Our starting design is a 74-residue minibinder that lays its third strand alongside a strand of the target, an Asp23/Gls24 family envelope stress response protein from Fervidobacterium. The preceding loop and the binder's second helix make contacts on either side.

Here is the target: MKFQGTCGEIEVTEKALKKIVYYALTELSDRLNVAAKNWLQKVLNVFSSEESNVVINEDEASITVDLYVAIGYGINIPETFAMLKEKIIESFKKHLALENVEVNMHVTEVK

And the starting binder: GELFRLKVYKEGDRTVIEVFPKELGDDASIRYRFPKANYSRRELRRLVRLVRRAARRALRKGGLNFQEAFLKIQ

This is the structural model for those sequences.
Amino acid sequence: MKFQGTCGEIEVTEKALKKIVYYALTELSDRLNVAAKNWLQKVLNVFSSEESNVVINEDEASITVDLYVAIGYGINIPETFAMLKEKIIESFKKHLALENVEVNMHVTEVK
Amino acid sequence: GELFRLKVYKEGDRTVIEVFPKELGDDASIRYRFPKANYSRRELRRLVRLVRRAARRALRKGGLNFQEAFLKIQ
Repeated sequence: MKFQGTCGEIEVTEKALKKIVYYALTELSDRLNVAAKNWLQKVLNVFSSEESNVVINEDEASITVDLYVAIGYGINIPETFAMLKEKIIESFKKHLALENVEVNMHVTEVK
Repeated sequence: GELFRLKVYKEGDRTVIEVFPKELGDDASIRYRFPKANYSRRELRRLVRLVRRAARRALRKGGLNFQEAFLKIQ
């Protein structure tokens, strides 16, 4: 992700963008009920070891984040996904002043 | 110790100072691309100092907002 400054250009690398996503999700964990919190910890463990489950696509002034997760029973899927998306969007706005962020959740498995 | 590692190199007609925050692992970085490849030694030392200050400011806030910190130091 590239930003123009008065002294030149600043680029945030794809690896750094993925870390913004990771930290956003770690911050969210404390706001979740026990079932959703346990699920999110499993997601974070996968993301820390498997980069392919977090896909970043960049355009000139926008980012699309695609997350690939397994889900289990006992969580409110629509509510939990909405909270994740909102937190990620909030974090890109906070850390990079980036307003055009789309987050897509993809379910790879139901267990 | 220091919270990040720096690399300084040329890329085409630009000087690059690349910041690698230690907490983000080996591959995560922020690249500062300056408009000249032929800075004097004194000018380059000044740019490195500016980038170090910006990086410290951003990392002490616990975030990746290197753009905001860089603007405030200029």

However plausible they look, all these structures and binding effects are computed, not measured. Each candidate modifies the best design so far, the template. Residues are the binder's unless assigned to the target.

We begin with phenylalanine in place of Leu24, a loop residue against target Lys19 and Tyr23, and arginine in place of helical Gln67, against target Phe3. Applied to the template, the pair plainly favors predicted binding and is carried forward. Phe24 adds target Ala16, while Arg67 reaches target Leu96 and hydrogen-bonds to the backbone there and at Ala97. Either longer reach could help.

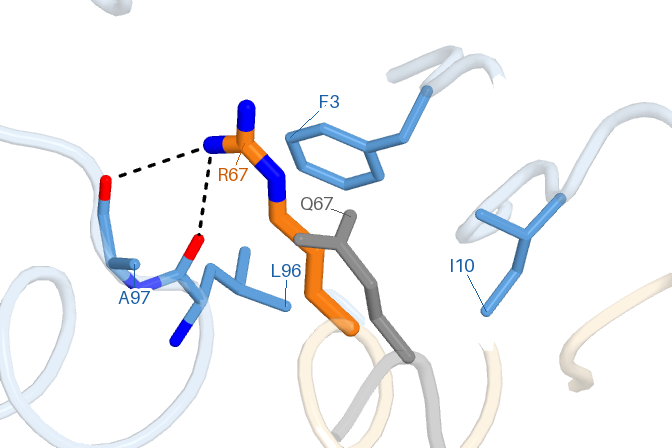
Arginine replaces Gln67 near target Phe3, Leu96 and Ala97, with the old side chain gray, the new orange and the target blue. Dashes in these pictures mark polar contacts in a single prediction; a bond that most other predictions lack is treated as absent in the text.

Next comes tryptophan in place of Phe34, which touches target Cys7, with valine in place of Arg67. Predicted binding deteriorates. Trp34 keeps its contact, and Val67 still meets target Phe3 and Leu96, but cannot supply arginine's hydrogen bonds, a possible cause.

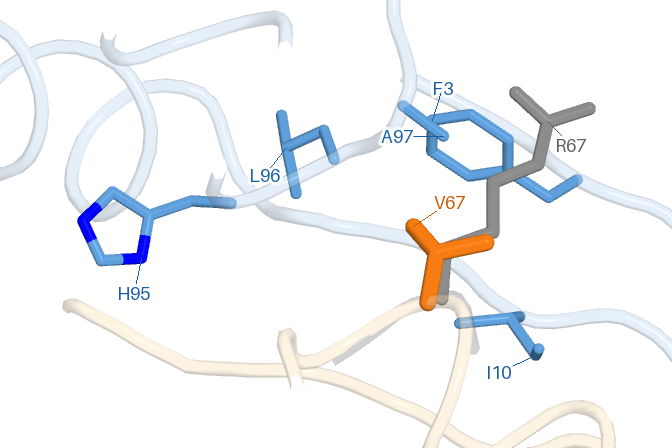
Valine replaces Arg67 near target Phe3, Leu96 and Ala97.

Now take leucine in place of both Phe24, on the target's helix, and Phe66, whose backbone bonds to target His95. The modelled complex weakens. Leu66 finds target Val12 and Leu96, but Leu24 retains only target Lys19, suggesting the ring covers that helix better.

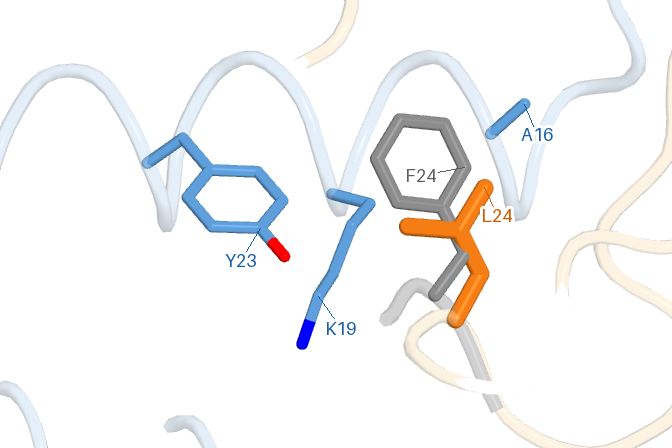
Leucine replaces Phe24 beside target Ala16, Lys19 and Tyr23.

We try methionine in place of Arg31, salt-bridged to target Glu11, and phenylalanine in place of Pro35, which grazes target Cys7. This candidate is expected to bind much like the template, which stays. The bridge goes, but Phe35 bonds to target Cys7 through its backbone, perhaps compensating.

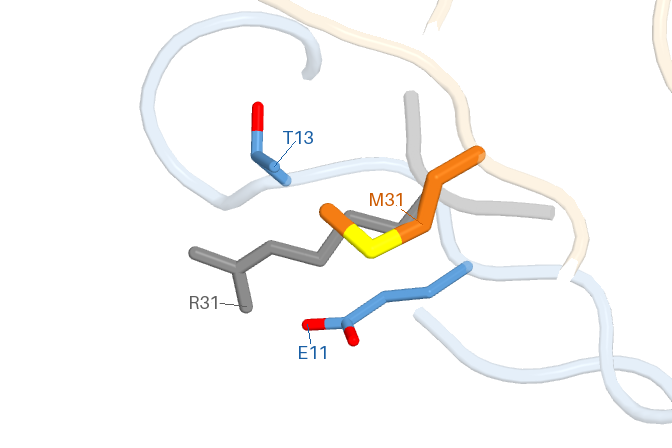
Methionine replaces Arg31 near target Glu11 and Thr13.

Along that strand, consider valine in place of Tyr32, against target Ile10, and alanine in place of Arg33, bridged to target Glu9 and Glu11. The computed effect is unfavorable. Val32 still touches target Ile10 and the backbone pairing survives, so Arg33's lost salt bridges may matter, although Arg14 now bridges to target Glu9.

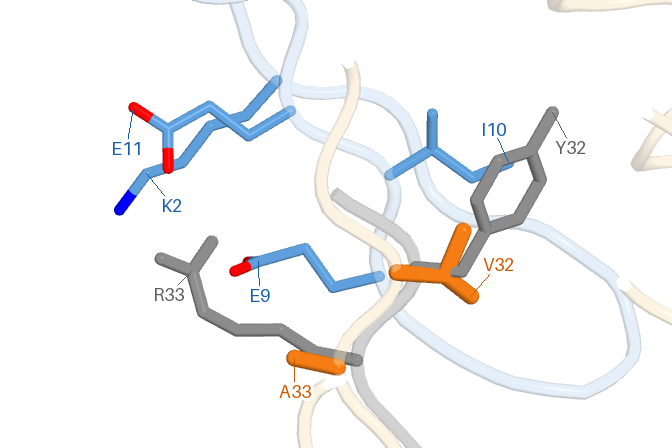
Alanine replaces Arg33 and valine Tyr32, opposite target Glu9, Ile10 and Glu11.

Then comes proline in place of Glu23, whose backbone bonds to target Tyr23, with glutamate in place of the hydrogen-bonding Arg67. These appear to impair predicted binding. Pro23 keeps its bond, but Glu67 only brushes target Phe3. A carboxylate cannot donate to backbone carbonyls, which may explain the decline.

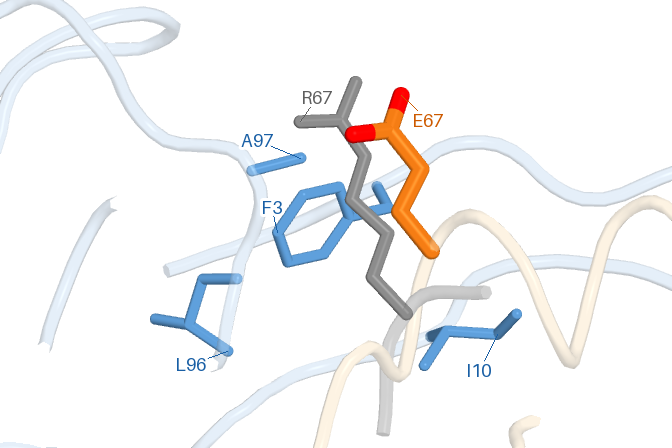
Glutamate replaces Arg67 near target Phe3, Leu96 and Ala97.

Now we put proline in place of Gly62, which has no steady contact, and tryptophan in place of both Phe66, at target His95, and Phe70, which spans target Gly5 and Gly8 through Ile10. The set is roughly neutral in the prediction, and the template stands. Both tryptophans touch less, perhaps offset by a new bond from Gln74 to target Thr6.

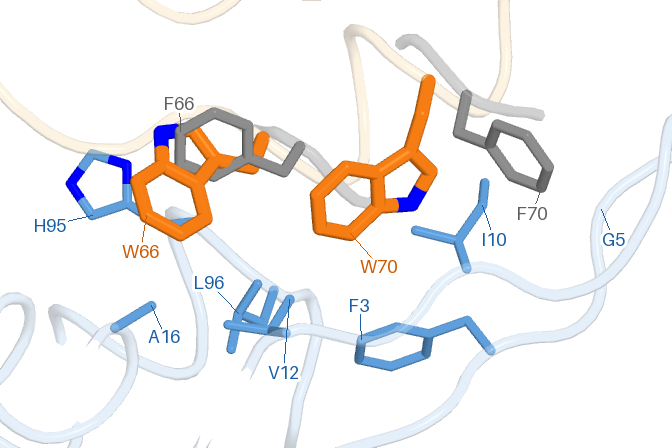
Tryptophans replace Phe70 and Phe66 near target Ile10, His95 and Leu96.

Next are asparagine in place of Asp27, tryptophan in place of Arg31, and methionine in place of Asn65. The old residues bridge to target Lys15, bridge to target Glu11, and touch target His95 and Leu96, respectively. Predicted binding deteriorates sharply. Both salt bridges vanish and Met65 misses target Leu96. Losing Arg31's bridge was tolerated earlier, so cumulative losses or tryptophan's bulk may be responsible.

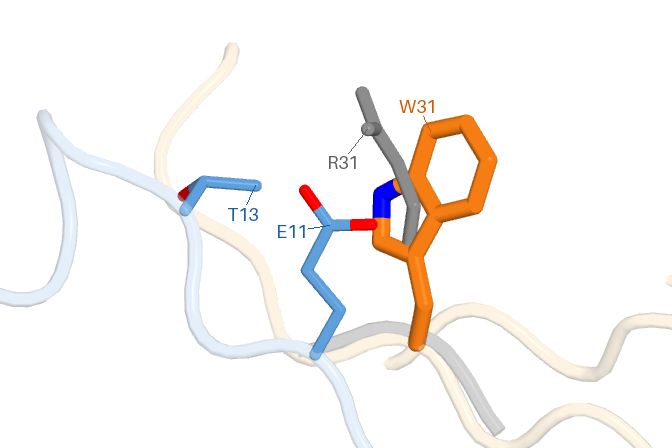
Tryptophan replaces Arg31 near target Glu11 and Thr13.

In the loop, take valine in place of Ala28, against target Lys15 and Ala16, and arginine in place of Ser29, hydrogen-bonded to target Thr13. The modelled complex weakens greatly. No reliable binding arrangement emerges, so crowding, or repulsion from the target's lysines, is only a guess.

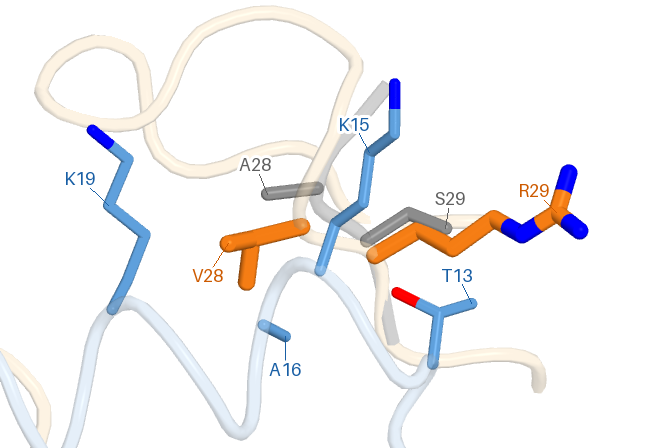
Valine replaces Ala28 and arginine Ser29, overlaid on the template's pose near target Thr13, Lys15, Ala16 and Lys19.

We follow with phenylalanine in place of Ser29, arginine in place of Asn65, and alanine in place of Phe66, changing contacts at target Thr13, His95 and Leu96. This candidate is expected to bind more loosely. Phe29 keeps the backbone bonds, but Ala66 disengages and Arg65 approaches target Lys94, where like charges probably repel.

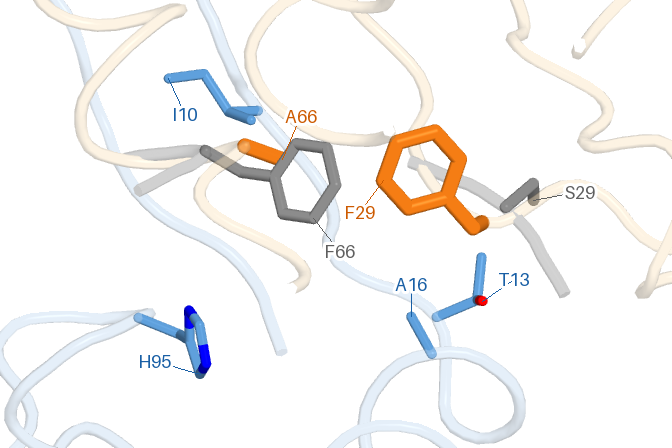
Phenylalanine replaces Ser29 and alanine Phe66, near target Thr13, Ala16 and His95.

What about glutamate in place of Ser29, at target Thr13, and isoleucine in place of Phe34, at target Cys7? The computed effect is strongly unfavorable. Glu29 gains a salt bridge to target Lys19, yet Asp27 loses its bridge to target Lys15, and Ile34 scarcely reaches target Cys7. A larger residue 29 may disturb the loop.

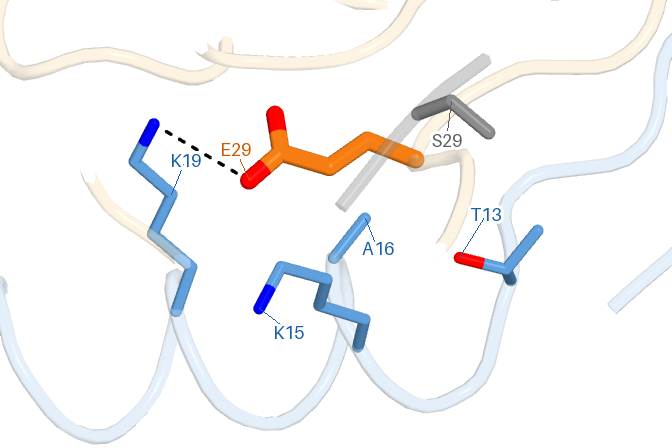
Glutamate replaces Ser29 near target Thr13, Lys15, Ala16 and Lys19.

Now consider aspartate in place of Asn38, which has no steady contact, and tryptophan in place of Phe66, at target His95. Together they appear to improve predicted binding plainly, giving a new template. Asp38 remains unengaged, while Trp66 keeps the backbone bond and adds target Leu96. That packing may help, though the earlier Trp66, alongside Pro62 and Trp70, lacked it.

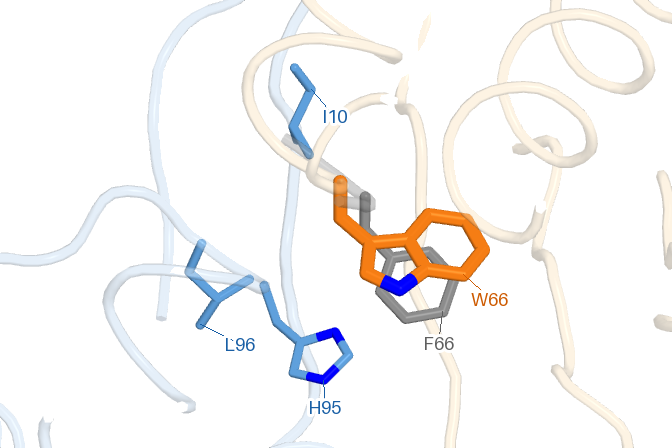
Tryptophan replaces Phe66 near target Ile10, His95 and Leu96.

We try phenylalanine in place of Tyr32, at target Ile10, isoleucine in place of the salt-bridging Arg33, and proline in place of Trp66, at target His95 and Leu96. These strongly disfavor predicted binding. Phe32 holds its contact, but Ile33 forms no bridges, and Pro66 loses both partners. Proline's missing amide hydrogen could explain the broken backbone bond.

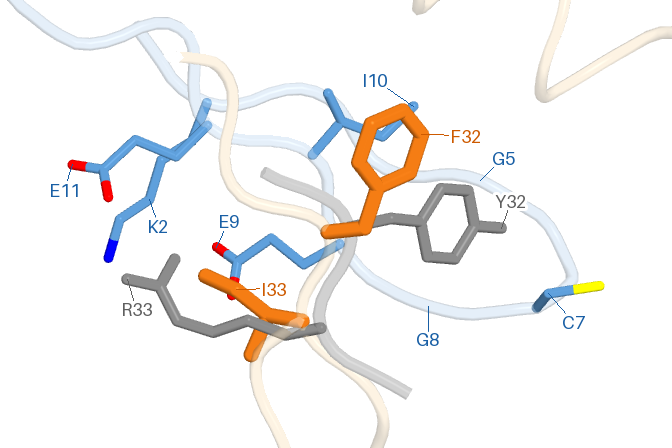
Isoleucine replaces Arg33 and phenylalanine Tyr32, opposite target Glu9, Ile10 and Glu11.

Back in the loop come leucine in place of Glu23, valine in place of Phe24, and leucine in place of Ala28. The old residues graze target Tyr23 and cover target Lys15, Ala16 and Lys19. Predicted binding deteriorates steeply. The complex cannot be placed with confidence, as happened before when Ala28 grew, hinting at limited room.

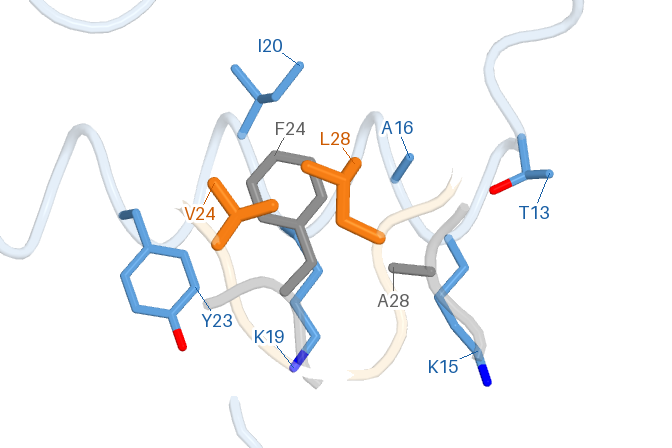
Leucine replaces Ala28 and valine Phe24, near target Lys15, Ala16 and Lys19.

Next are glutamate in place of Arg41 and glycine in place of Leu64, neither steadily touching the target, with valine in place of Ile73, against target Cys7. The modelled complex plainly strengthens, and this becomes the template. Glu41 stays unengaged and Val73 makes only glancing contact. However, the backbones of Gly64 and Gly62 now bond to target His95 and Lys94, and Trp66 reaches target Ile20. Glycine's flexibility may let the loop settle closer.

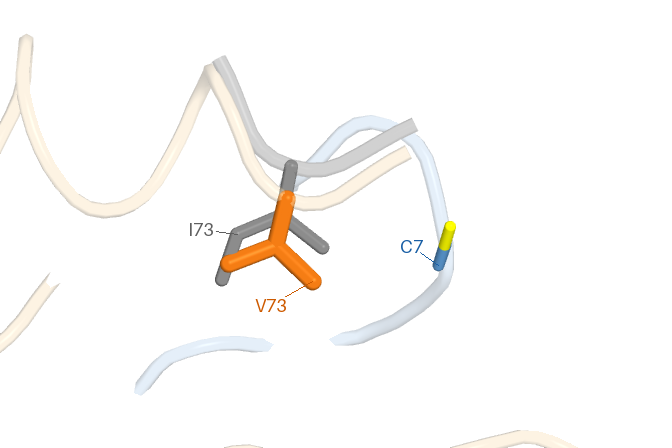
Valine replaces Ile73 beside target Cys7.

Now take serine in place of Trp66, against target Ile20, His95 and Leu96, and valine in place of Gln74, against target Thr6. This candidate is expected to bind far more loosely. Val74 shifts to target Cys7, while Ser66 merely brushes target Lys94, probably leaving the hydrophobic patch uncovered.

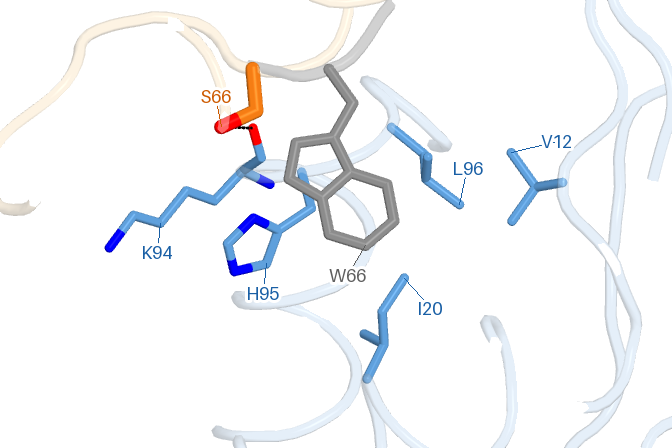
Serine replaces Trp66 near target Ile20, His95 and Leu96.

The best design therefore carries Phe24, Asp38, Glu41, Gly64, Trp66, Arg67 and Val73, and is predicted to bind far better than the start.

Its sequence is: GELFRLKVYKEGDRTVIEVFPKEFGDDASIRYRFPKADYSERELRRLVRLVRRAARRALRKGGGNWREAFLKVQ

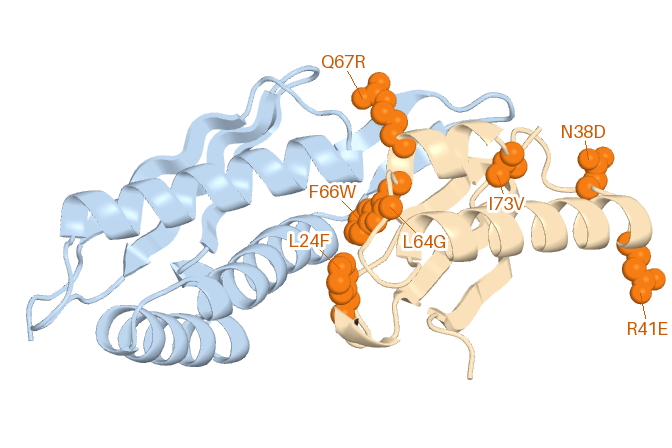
The final complex shows the target in pale blue, the binder in pale orange and changed side chains as orange spheres.

So what does this target want? Every replacement came with others, so individual credit is inferred. The predictions favor a strand paired with target Glu9, Glu11 and Thr13, carrying arginine at 33 and, less critically, 31. They favor phenylalanine at 24 against the target's helix, aspartate at 27 facing target Lys15, and small residues at 28 and 29. Around target His95 and Leu96, they favor glycine at 64, tryptophan at 66 and arginine at 67, with phenylalanines retained at 34 and 70 over target Cys7 and Ile10. They argue against enlarging 28 or 29, removing the charge at 33, shrinking 24 or 66, and placing valine or glutamate at 67.